Client: The target is ribosome-binding factor A, with this sequence: MSKLRAEKLQALIKQELSNMLLREVKDPRVKFVTITGVEVTNELSYAKIYVSLYGSEKQQEEAWKGLQSCLGYFRTEIAKRIKLRMAPHLSFHKDTSMEYSAHIESILKEIKEKEDHHE

The starting minibinder is: SKSKKRRKKLKKILKILKKLIKRLREQRTQQRNKLEQVQRELEESRKSGDDDEDEREHYEYKRRQAEIMLKQINRQLNKYERALRILRRLLRQ

A model of the two together, with the target as the first chain:
């Protein structure tokens, strides 16, 4: 498996899924979703789709459920639009930068508190 | 020393913050491009006199979503860019 071929496939999947989310997905639960990355693994048989979810916690939960319900549709369309003989199995994953964001937020709060007291 | 250990921790946090800012700027570009695409679709619909109300409502809904997401991204970028300036000031000490 070529590293370049995997990277090209990852970019194409990201582009096509992003277009489908914008133009075609009508599920009202699926909103405030950004595809932040695609990782193709296992000799192109699996694709991990990383997403960032925005909005309230309830809106994020609903978007997550809506995304899961679209997996079959997305897999079928990816195969057609990229002209793959066998489409990779898709799975959604929450972007792990959320964990780093929470850590940074805690540190920023600590820095702000020290700055306020130092004055 | 505690001062050297604290400084090393701050430099690590600075690297993480720079990566987060870069990532958010990429997301902002993606949302700006989506917003431009939606605006073109709405403008073309208005010019053609197309009376497909469902398509117009769809793209109006997507426009509002993109605008909300851009506001949220910009708010977070402003916070992180301010934090970056504070960290750089602390590391100059």
């Amino acid at each position: 498996m070529s590293k370049l071929r995997a990277e090209k496939l990852q970019a194409l999947i990201k582009q096509e899924l992003s277009n489908m989310l914008l133009r075609e997905v009508k599920d009202p639960r699926v909103k405030f979703v950004t595809i932040t990355g695609v990782e193709v693994t296992n000799e192109l048989s699996y694709a991990k789709i990383y997403v960032s979810l925005y909005g309230s916690e309830k809106q994020q939960e609903e978007a997550w459920k809506g995304l899961q319900s679209c997996l079959g549709y997305f897999r079928t369309e990816i195969a057609k639009r990229i002209k793959l003989r066998m489409a990779p199995h898709l799975s959604f994953h929450k972007d792990t930068s959320m964990e780093y964001s929470a850590h940074i937020e805690s540190i920023l709060k600590e820095i702000k508190e020290k700055e306020d007291h130092h004055e | 020393s505690k001062s050297k250990k604290r400084r090393k921790k701050l430099k690590k946090i600075l690297k993480i913050l720079k990566k987060l800012i870069k990532r958010l700027r990429e997301q902002r570009t993606q949302q700006r491009n989506k917003l431009e695409q939606v605006q073109r679709e709405l403008e073309e619909s208005r010019k053609s006199g197309d009376d497909d109300e469902d398509e117009r409502e769809h793209y109006e809904y997507k426009r509002r979503q993109a605008e909300i997401m851009l506001k949220q991204i910009n708010r977070q970028l402003n916070k992180y860019e301010r934090a970056l300036r504070i960290l750089r000031r602390l590391l100059r000490q």

Consultant: All structures and binding outcomes here are predictions, with no experiments behind them.

Client: The first trial is V38L, in the binder's first helix. What happens?

Consultant: It is predicted to bind better and becomes the current lead. V38 rests against target L22, while the longer leucine only grazes L22 and R23. Elsewhere, binder K62 gains a hydrogen bond to the target's V25 backbone, and binder L24 and M69 meet target Y54 and T34, though some other contacts lapse. The benefit may come from the interface resettling.

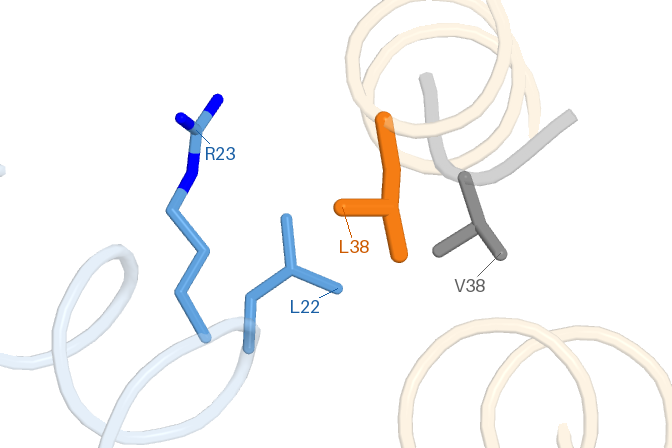
V38L beside target L22 and R23, with the old side chain gray, the new one orange and target residues blue. These views use one predicted model apiece and draw its polar contacts as dashes; a bond that most other predictions lack is treated as absent in the text.

Client: What about L38F at the same position?

Consultant: That is predicted to bind far more weakly, so leucine stays. The variant cannot be placed reliably on the target. A rigid aromatic ring may be too bulky for the space beside target L22 and R23.

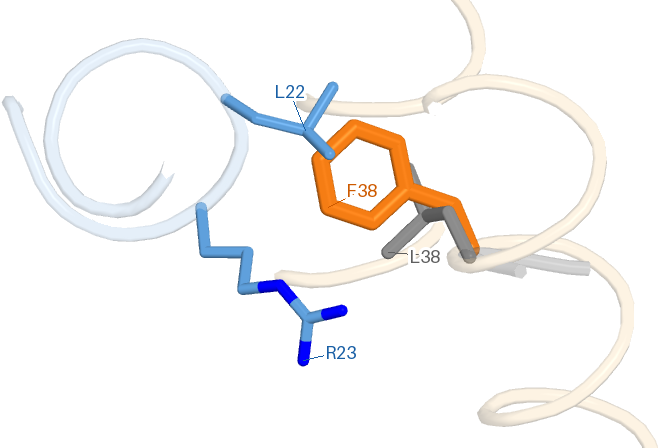
L38F laid onto the earlier design's pose, near target L22 and R23.

Client: How does Y59W, in the second helix, fare?

Consultant: It is predicted to stabilize the complex and is carried forward. Both rings lie against target R23, but tryptophan's broader face probably suits the arginine better. Binder L38 now also settles against target L22, and binder E41 against R23, while binder L24 leaves target Y54.

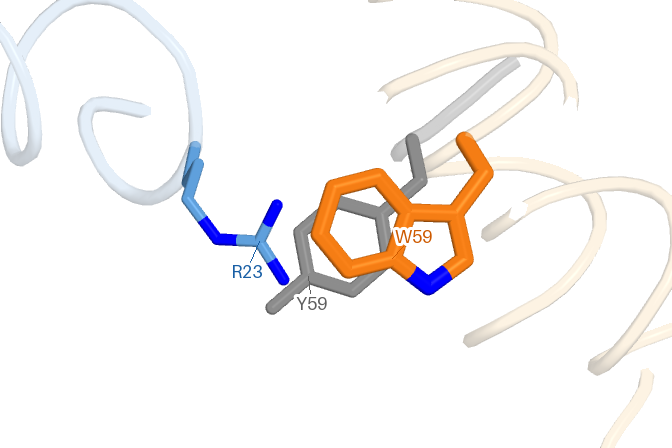
Y59W with target R23.

Client: And Q76D, farther along that helix?

Consultant: This is expected to be a much weaker binder, and it is dropped. Either side chain only brushes target Y54. Binder M69 loses its contact with target T34, but hydrogen bonds appear elsewhere, so the contacts don't readily explain the large loss. One possibility is that partly shielding aspartate's charge from water is costly.

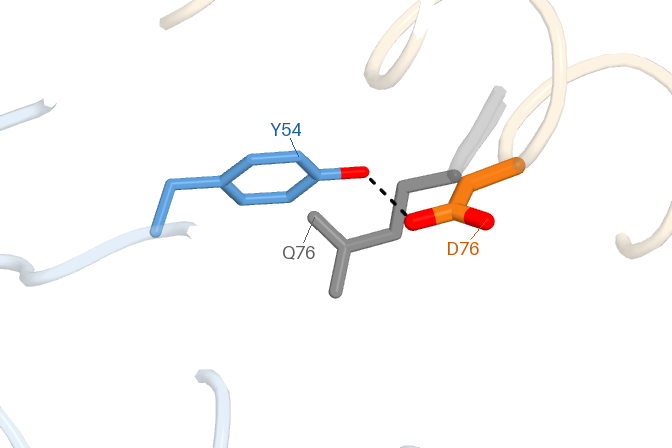
Q76D with target Y54.

Client: What does E41W do in the first helix?

Consultant: It is predicted to destabilize the complex greatly, so E41 remains. Glutamate forms a salt bridge with target R23. Tryptophan lies against target L22 and R23 but cannot pair with the charge, and binder H58 also loses its hydrogen bond to the R23 backbone. Added nonpolar surface seems a poor trade for those polar links.

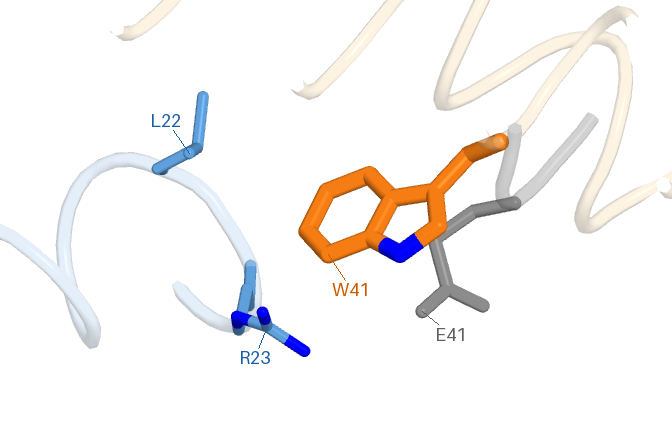
E41W next to target L22 and R23.

Client: Suppose L17M and K34R in the first helix are combined with I73R in the second?

Consultant: The combination is predicted to bind much worse, and none of it is kept. M17 nestles against target I104 and L108, where leucine only skimmed I104. R73 preserves isoleucine's contact with target Y54 and adds a hydrogen bond to it. However, R34 gives up lysine's hold on target L22, and hydrogen bonds vanish from binder Q27 to target Y54 and from binder H58 to the target's R23 backbone. No single mutation can be blamed.

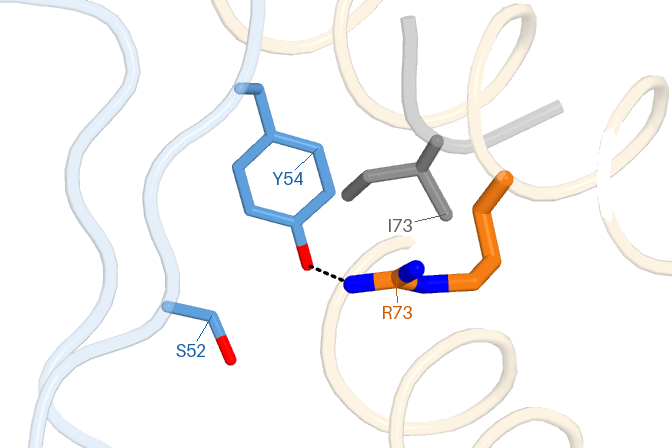
I73R with target S52 and Y54.

Client: What comes of H58Y, in the second helix?

Consultant: Binding is predicted to be far weaker, so histidine stays. Both residues hydrogen bond to the target's R23 backbone, but histidine leans on target K26, whereas tyrosine leans on R23. The larger ring may fit this edge poorly, though that shift hardly accounts for so large an effect.

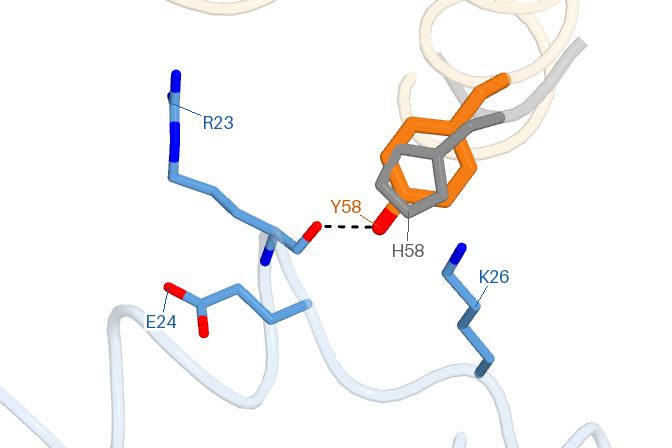
H58Y among target R23, E24 and K26.

Client: How about I13V in the first helix, K62E in the second and Q93K at the binder's tail?

Consultant: Together they are predicted to destabilize the complex severely, and the current lead stands. No dependable binding arrangement emerges. In the current lead, I13 touches target I107, Q93 has no lasting partner, and K62 hydrogen bonds to the backbone of target L21 and V25. Glutamate cannot donate those bonds, which makes K62E a plausible cause, though it isn't tested alone.

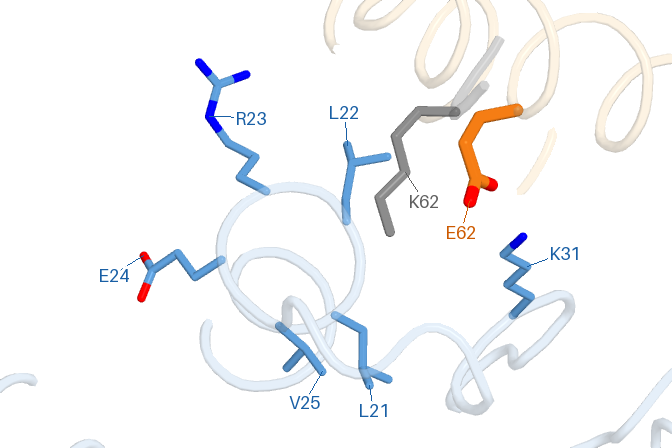
K62E with target L21 through V25 and K31.

Client: What happens with M69R, in the middle of the second helix?

Consultant: It is expected to be a far weaker binder and is set aside. Methionine sits against target F32, V33, T34 and Y54, a largely nonpolar patch. With arginine, the binder's position is uncertain, probably because this patch offers nothing to offset a buried charge.

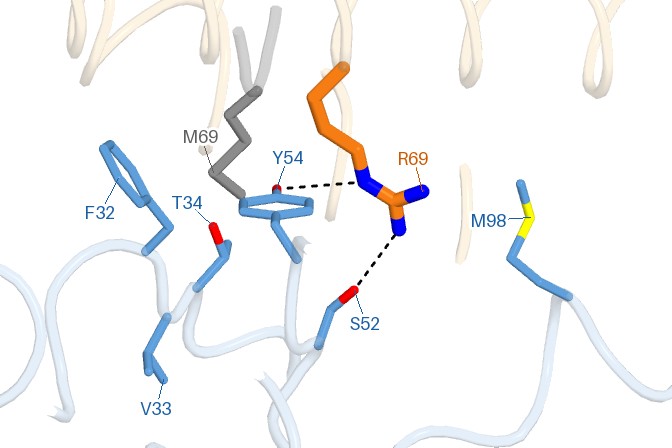
M69R with nearby target residues, including F32, V33, T34 and Y54.

Client: And its neighbor, I68T?

Consultant: That is predicted to bind about equally well, and the current lead keeps isoleucine. The smaller, more polar threonine still touches target F32, and binder K62 adds contact with target R23. This position appears not to need the full bulk of isoleucine.

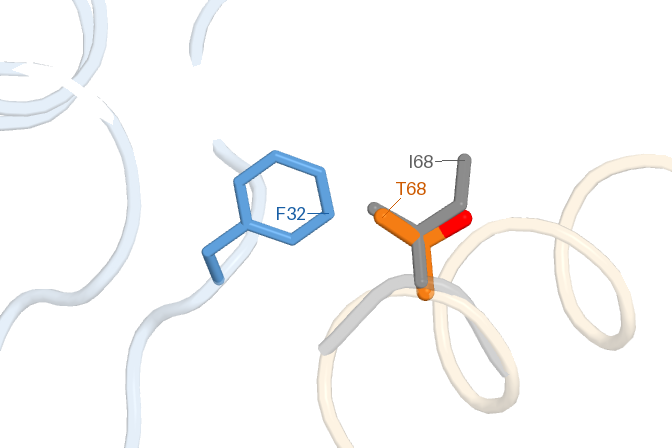
I68T beside target F32.

Client: What about L10H and E41Y in the first helix, with M69Y in the second?

Consultant: This variant is predicted to bind much more weakly and is discarded. Its contacts can't be assigned with confidence. Binder L10 has no steady partner to lose, but E41Y removes the charge that pairs with target R23, and M69Y puts a stiff ring where methionine fits against target F32 and Y54. Either could matter, as could a change in the binder's own fold.

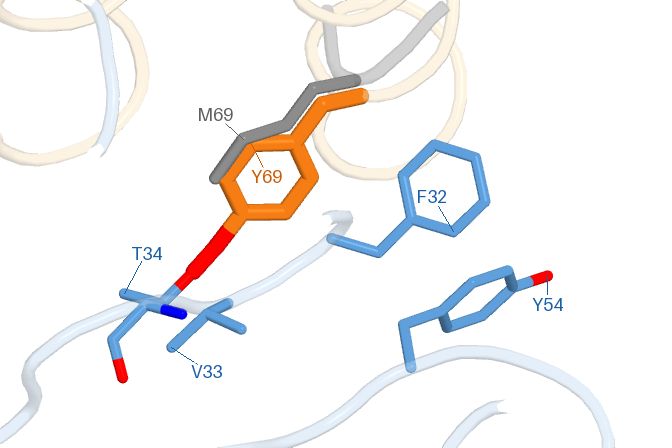
M69Y with target F32, V33, T34 and Y54.

Client: How do H58E, I68H and Q72I fare together in the second helix?

Consultant: They are predicted to destabilize the complex sharply, so none carries forward. There is no trustworthy structure to compare. In the current lead, H58 engages target R23 and K26, I68 touches target F32, and Q72 lies on target Y54 while hydrogen bonding to the target's G55 backbone. The mutations disturb separate parts of the interface, and their effects can't be untangled.

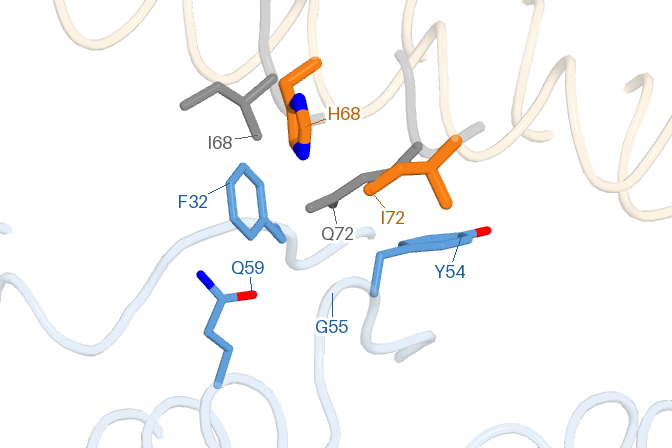
Q72I and I68H near target F32, Y54, G55 and Q59.

Client: And Q65I, M69L and Q72Y, in the same helix?

Consultant: This set is predicted to bind more tightly and becomes the current lead. I65 keeps glutamine's contacts with target K31 and F32. L69 holds on to target F32, T34 and Y54, though not V33. Y72 gives up the backbone hydrogen bond to target G55 but spreads across F32, Y54 and G55. Fuller nonpolar coverage of the target's aromatic rings probably helps, with the credit belonging to the set.

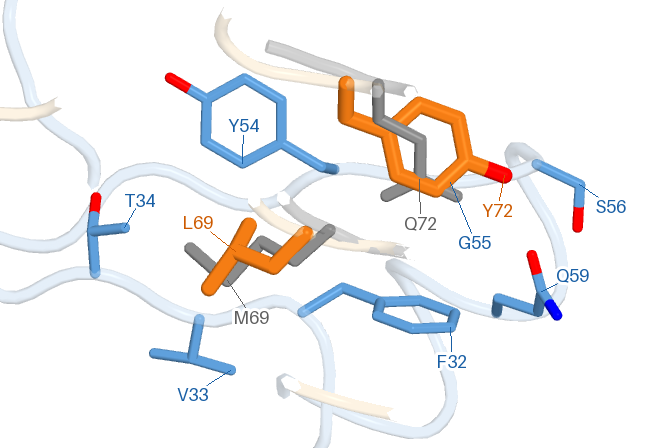
M69L and Q72Y with target residues including F32, T34, Y54 and G55.

Client: What does K2L do, at the start of the first helix?

Consultant: Predicted binding is essentially unchanged, and K2 stays. Neither lysine nor leucine makes a lasting contact with the target, which likely explains the indifference.

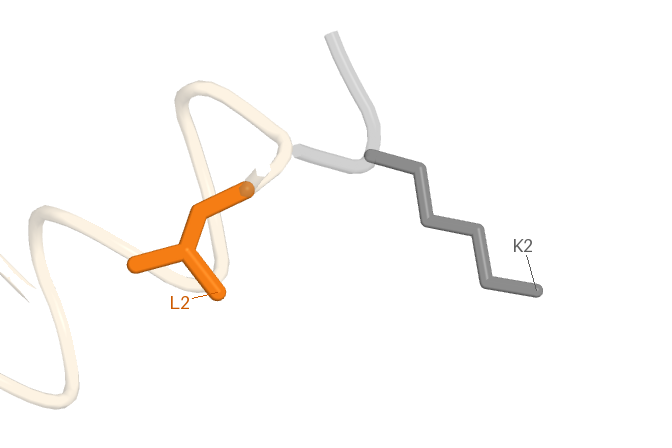
K2L, with the old binder laid onto the new pose and no target residue close enough to draw.

Client: What about K9R in the first helix, plus I65F and I68F in the second?

Consultant: The result is expected to be a much weaker binder, so the current lead is retained. It has no reliable placement on the target. Binder K9 only grazes target I107, whereas both isoleucines sit against target F32, with I65 also on K31. Rings on adjacent helical turns might crowd that spot, though the trial doesn't separate the mutations.

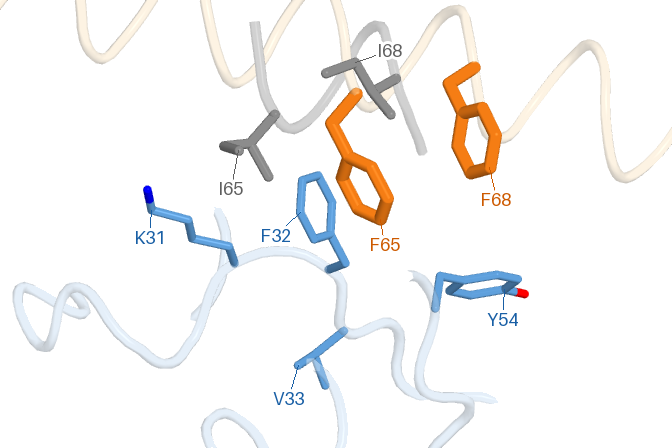
I65F and I68F near target K31, F32, V33 and Y54.

Client: How does L38Y fare, back in the first helix?

Consultant: It is predicted to bind far worse, and leucine is kept. L38 rests against target L22, while the tyrosine variant has no well-defined binding arrangement. Together with L38F, this suggests room for a branched aliphatic side chain but not an aromatic ring.

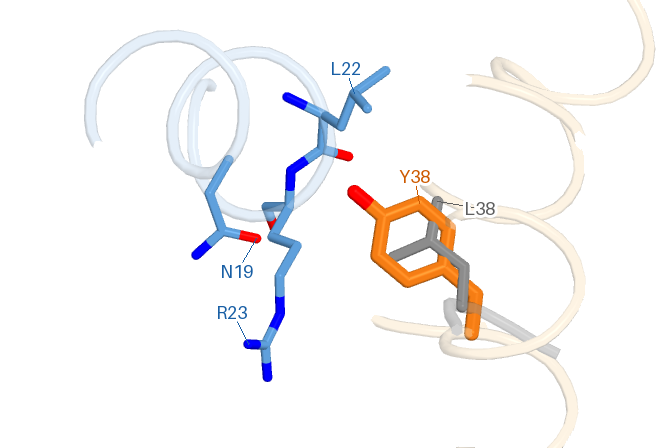
L38Y with target N19, L22 and R23.

Client: Suppose L17M and K34S in the first helix come with A83T in the second?

Consultant: They are predicted to stabilize the complex, and all enter the current lead. Residue 17 shifts from target I104 to S101, and S34 maintains lysine's contact with target L22. T83 lightly touches target S101, I104, E105 and L108, where alanine sat against L108. Binder R6 escapes the like charge of target K114 and meets target I111, although binder K79 loses its salt bridge with target E105. A better seating along this target helix may be the reason. L17M also appears in a much worse combination, so its own worth is unclear.

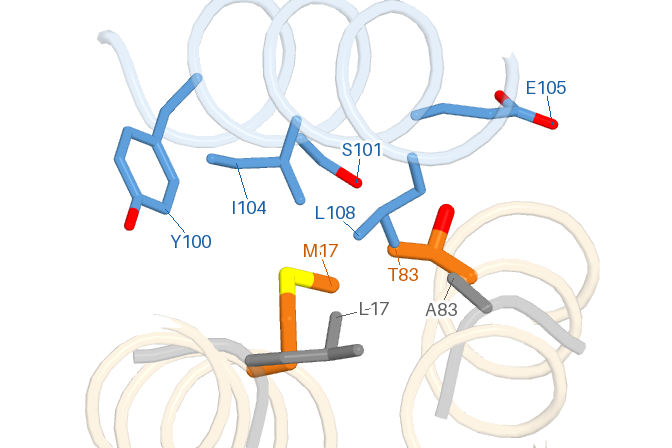
A83T and L17M with target Y100, S101, I104, E105 and L108.

Client: And I13A, in the first helix?

Consultant: The complex is predicted to be about as stable, so I13 remains. Alanine still touches target I104, and binder M17 now reaches it too, perhaps making up for the lost bulk.

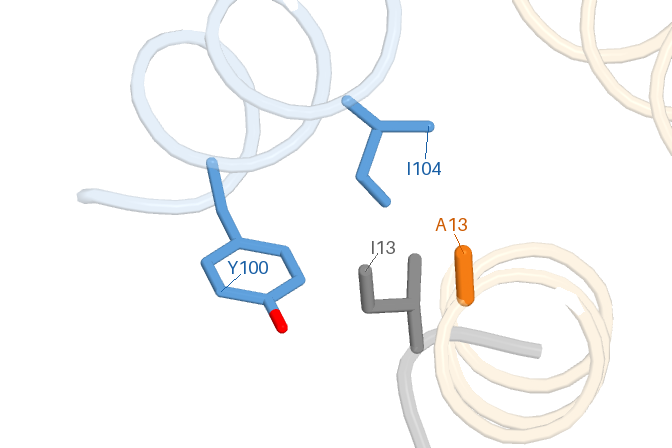
I13A beside target Y100 and I104.

Client: Which design comes out best overall?

Consultant: The current lead, carrying L17M, K34S, V38L, Y59W, Q65I, M69L, Q72Y and A83T. It is predicted to bind far better than the start, with a confidently modelled interface. Its sequence is: SKSKKRRKKLKKILKIMKKLIKRLREQRTQQRNSLEQLQRELEESRKSGDDDEDEREHWEYKRRIAEILLKYINRQLNKYERTLRILRRLLRQ

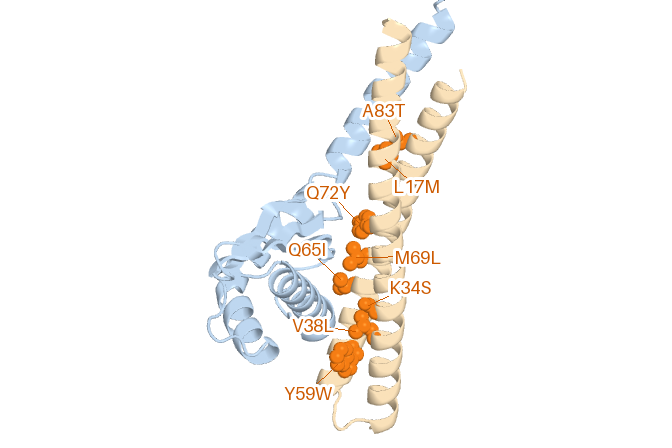
The whole final complex, with the target pale blue, the binder pale orange and side chains that differ from the start as orange spheres.

Client: So what does this target want from a binder?

Consultant: Around target F32 and Y54, the predictions favor nonpolar cover: aliphatic side chains at binder positions 65 and 69 together with tyrosine at 72, and either isoleucine or threonine at 68.

Around target L22 and R23, they favor mixed chemistry: leucine at binder position 38, tryptophan at 59, glutamate at 41 for the salt bridge, and histidine at 58 and lysine at 62 for hydrogen bonds to the target's backbone.

Along the target helix from S97 to E115, the favored design uses mostly hydrophobic residues, including binder I16, M17, L20, I86, L87 and L90, with salt bridges from binder R6 to target E115 and binder R82 to target E105. These are not tested individually.

The predictions argue against aromatic rings at binder positions 38 and 41, tyrosine at 58, arginine at 69 and aspartate at 76. Glutamate at 62 and paired phenylalanines at 65 and 68 also look risky, though that evidence comes only from combined mutations.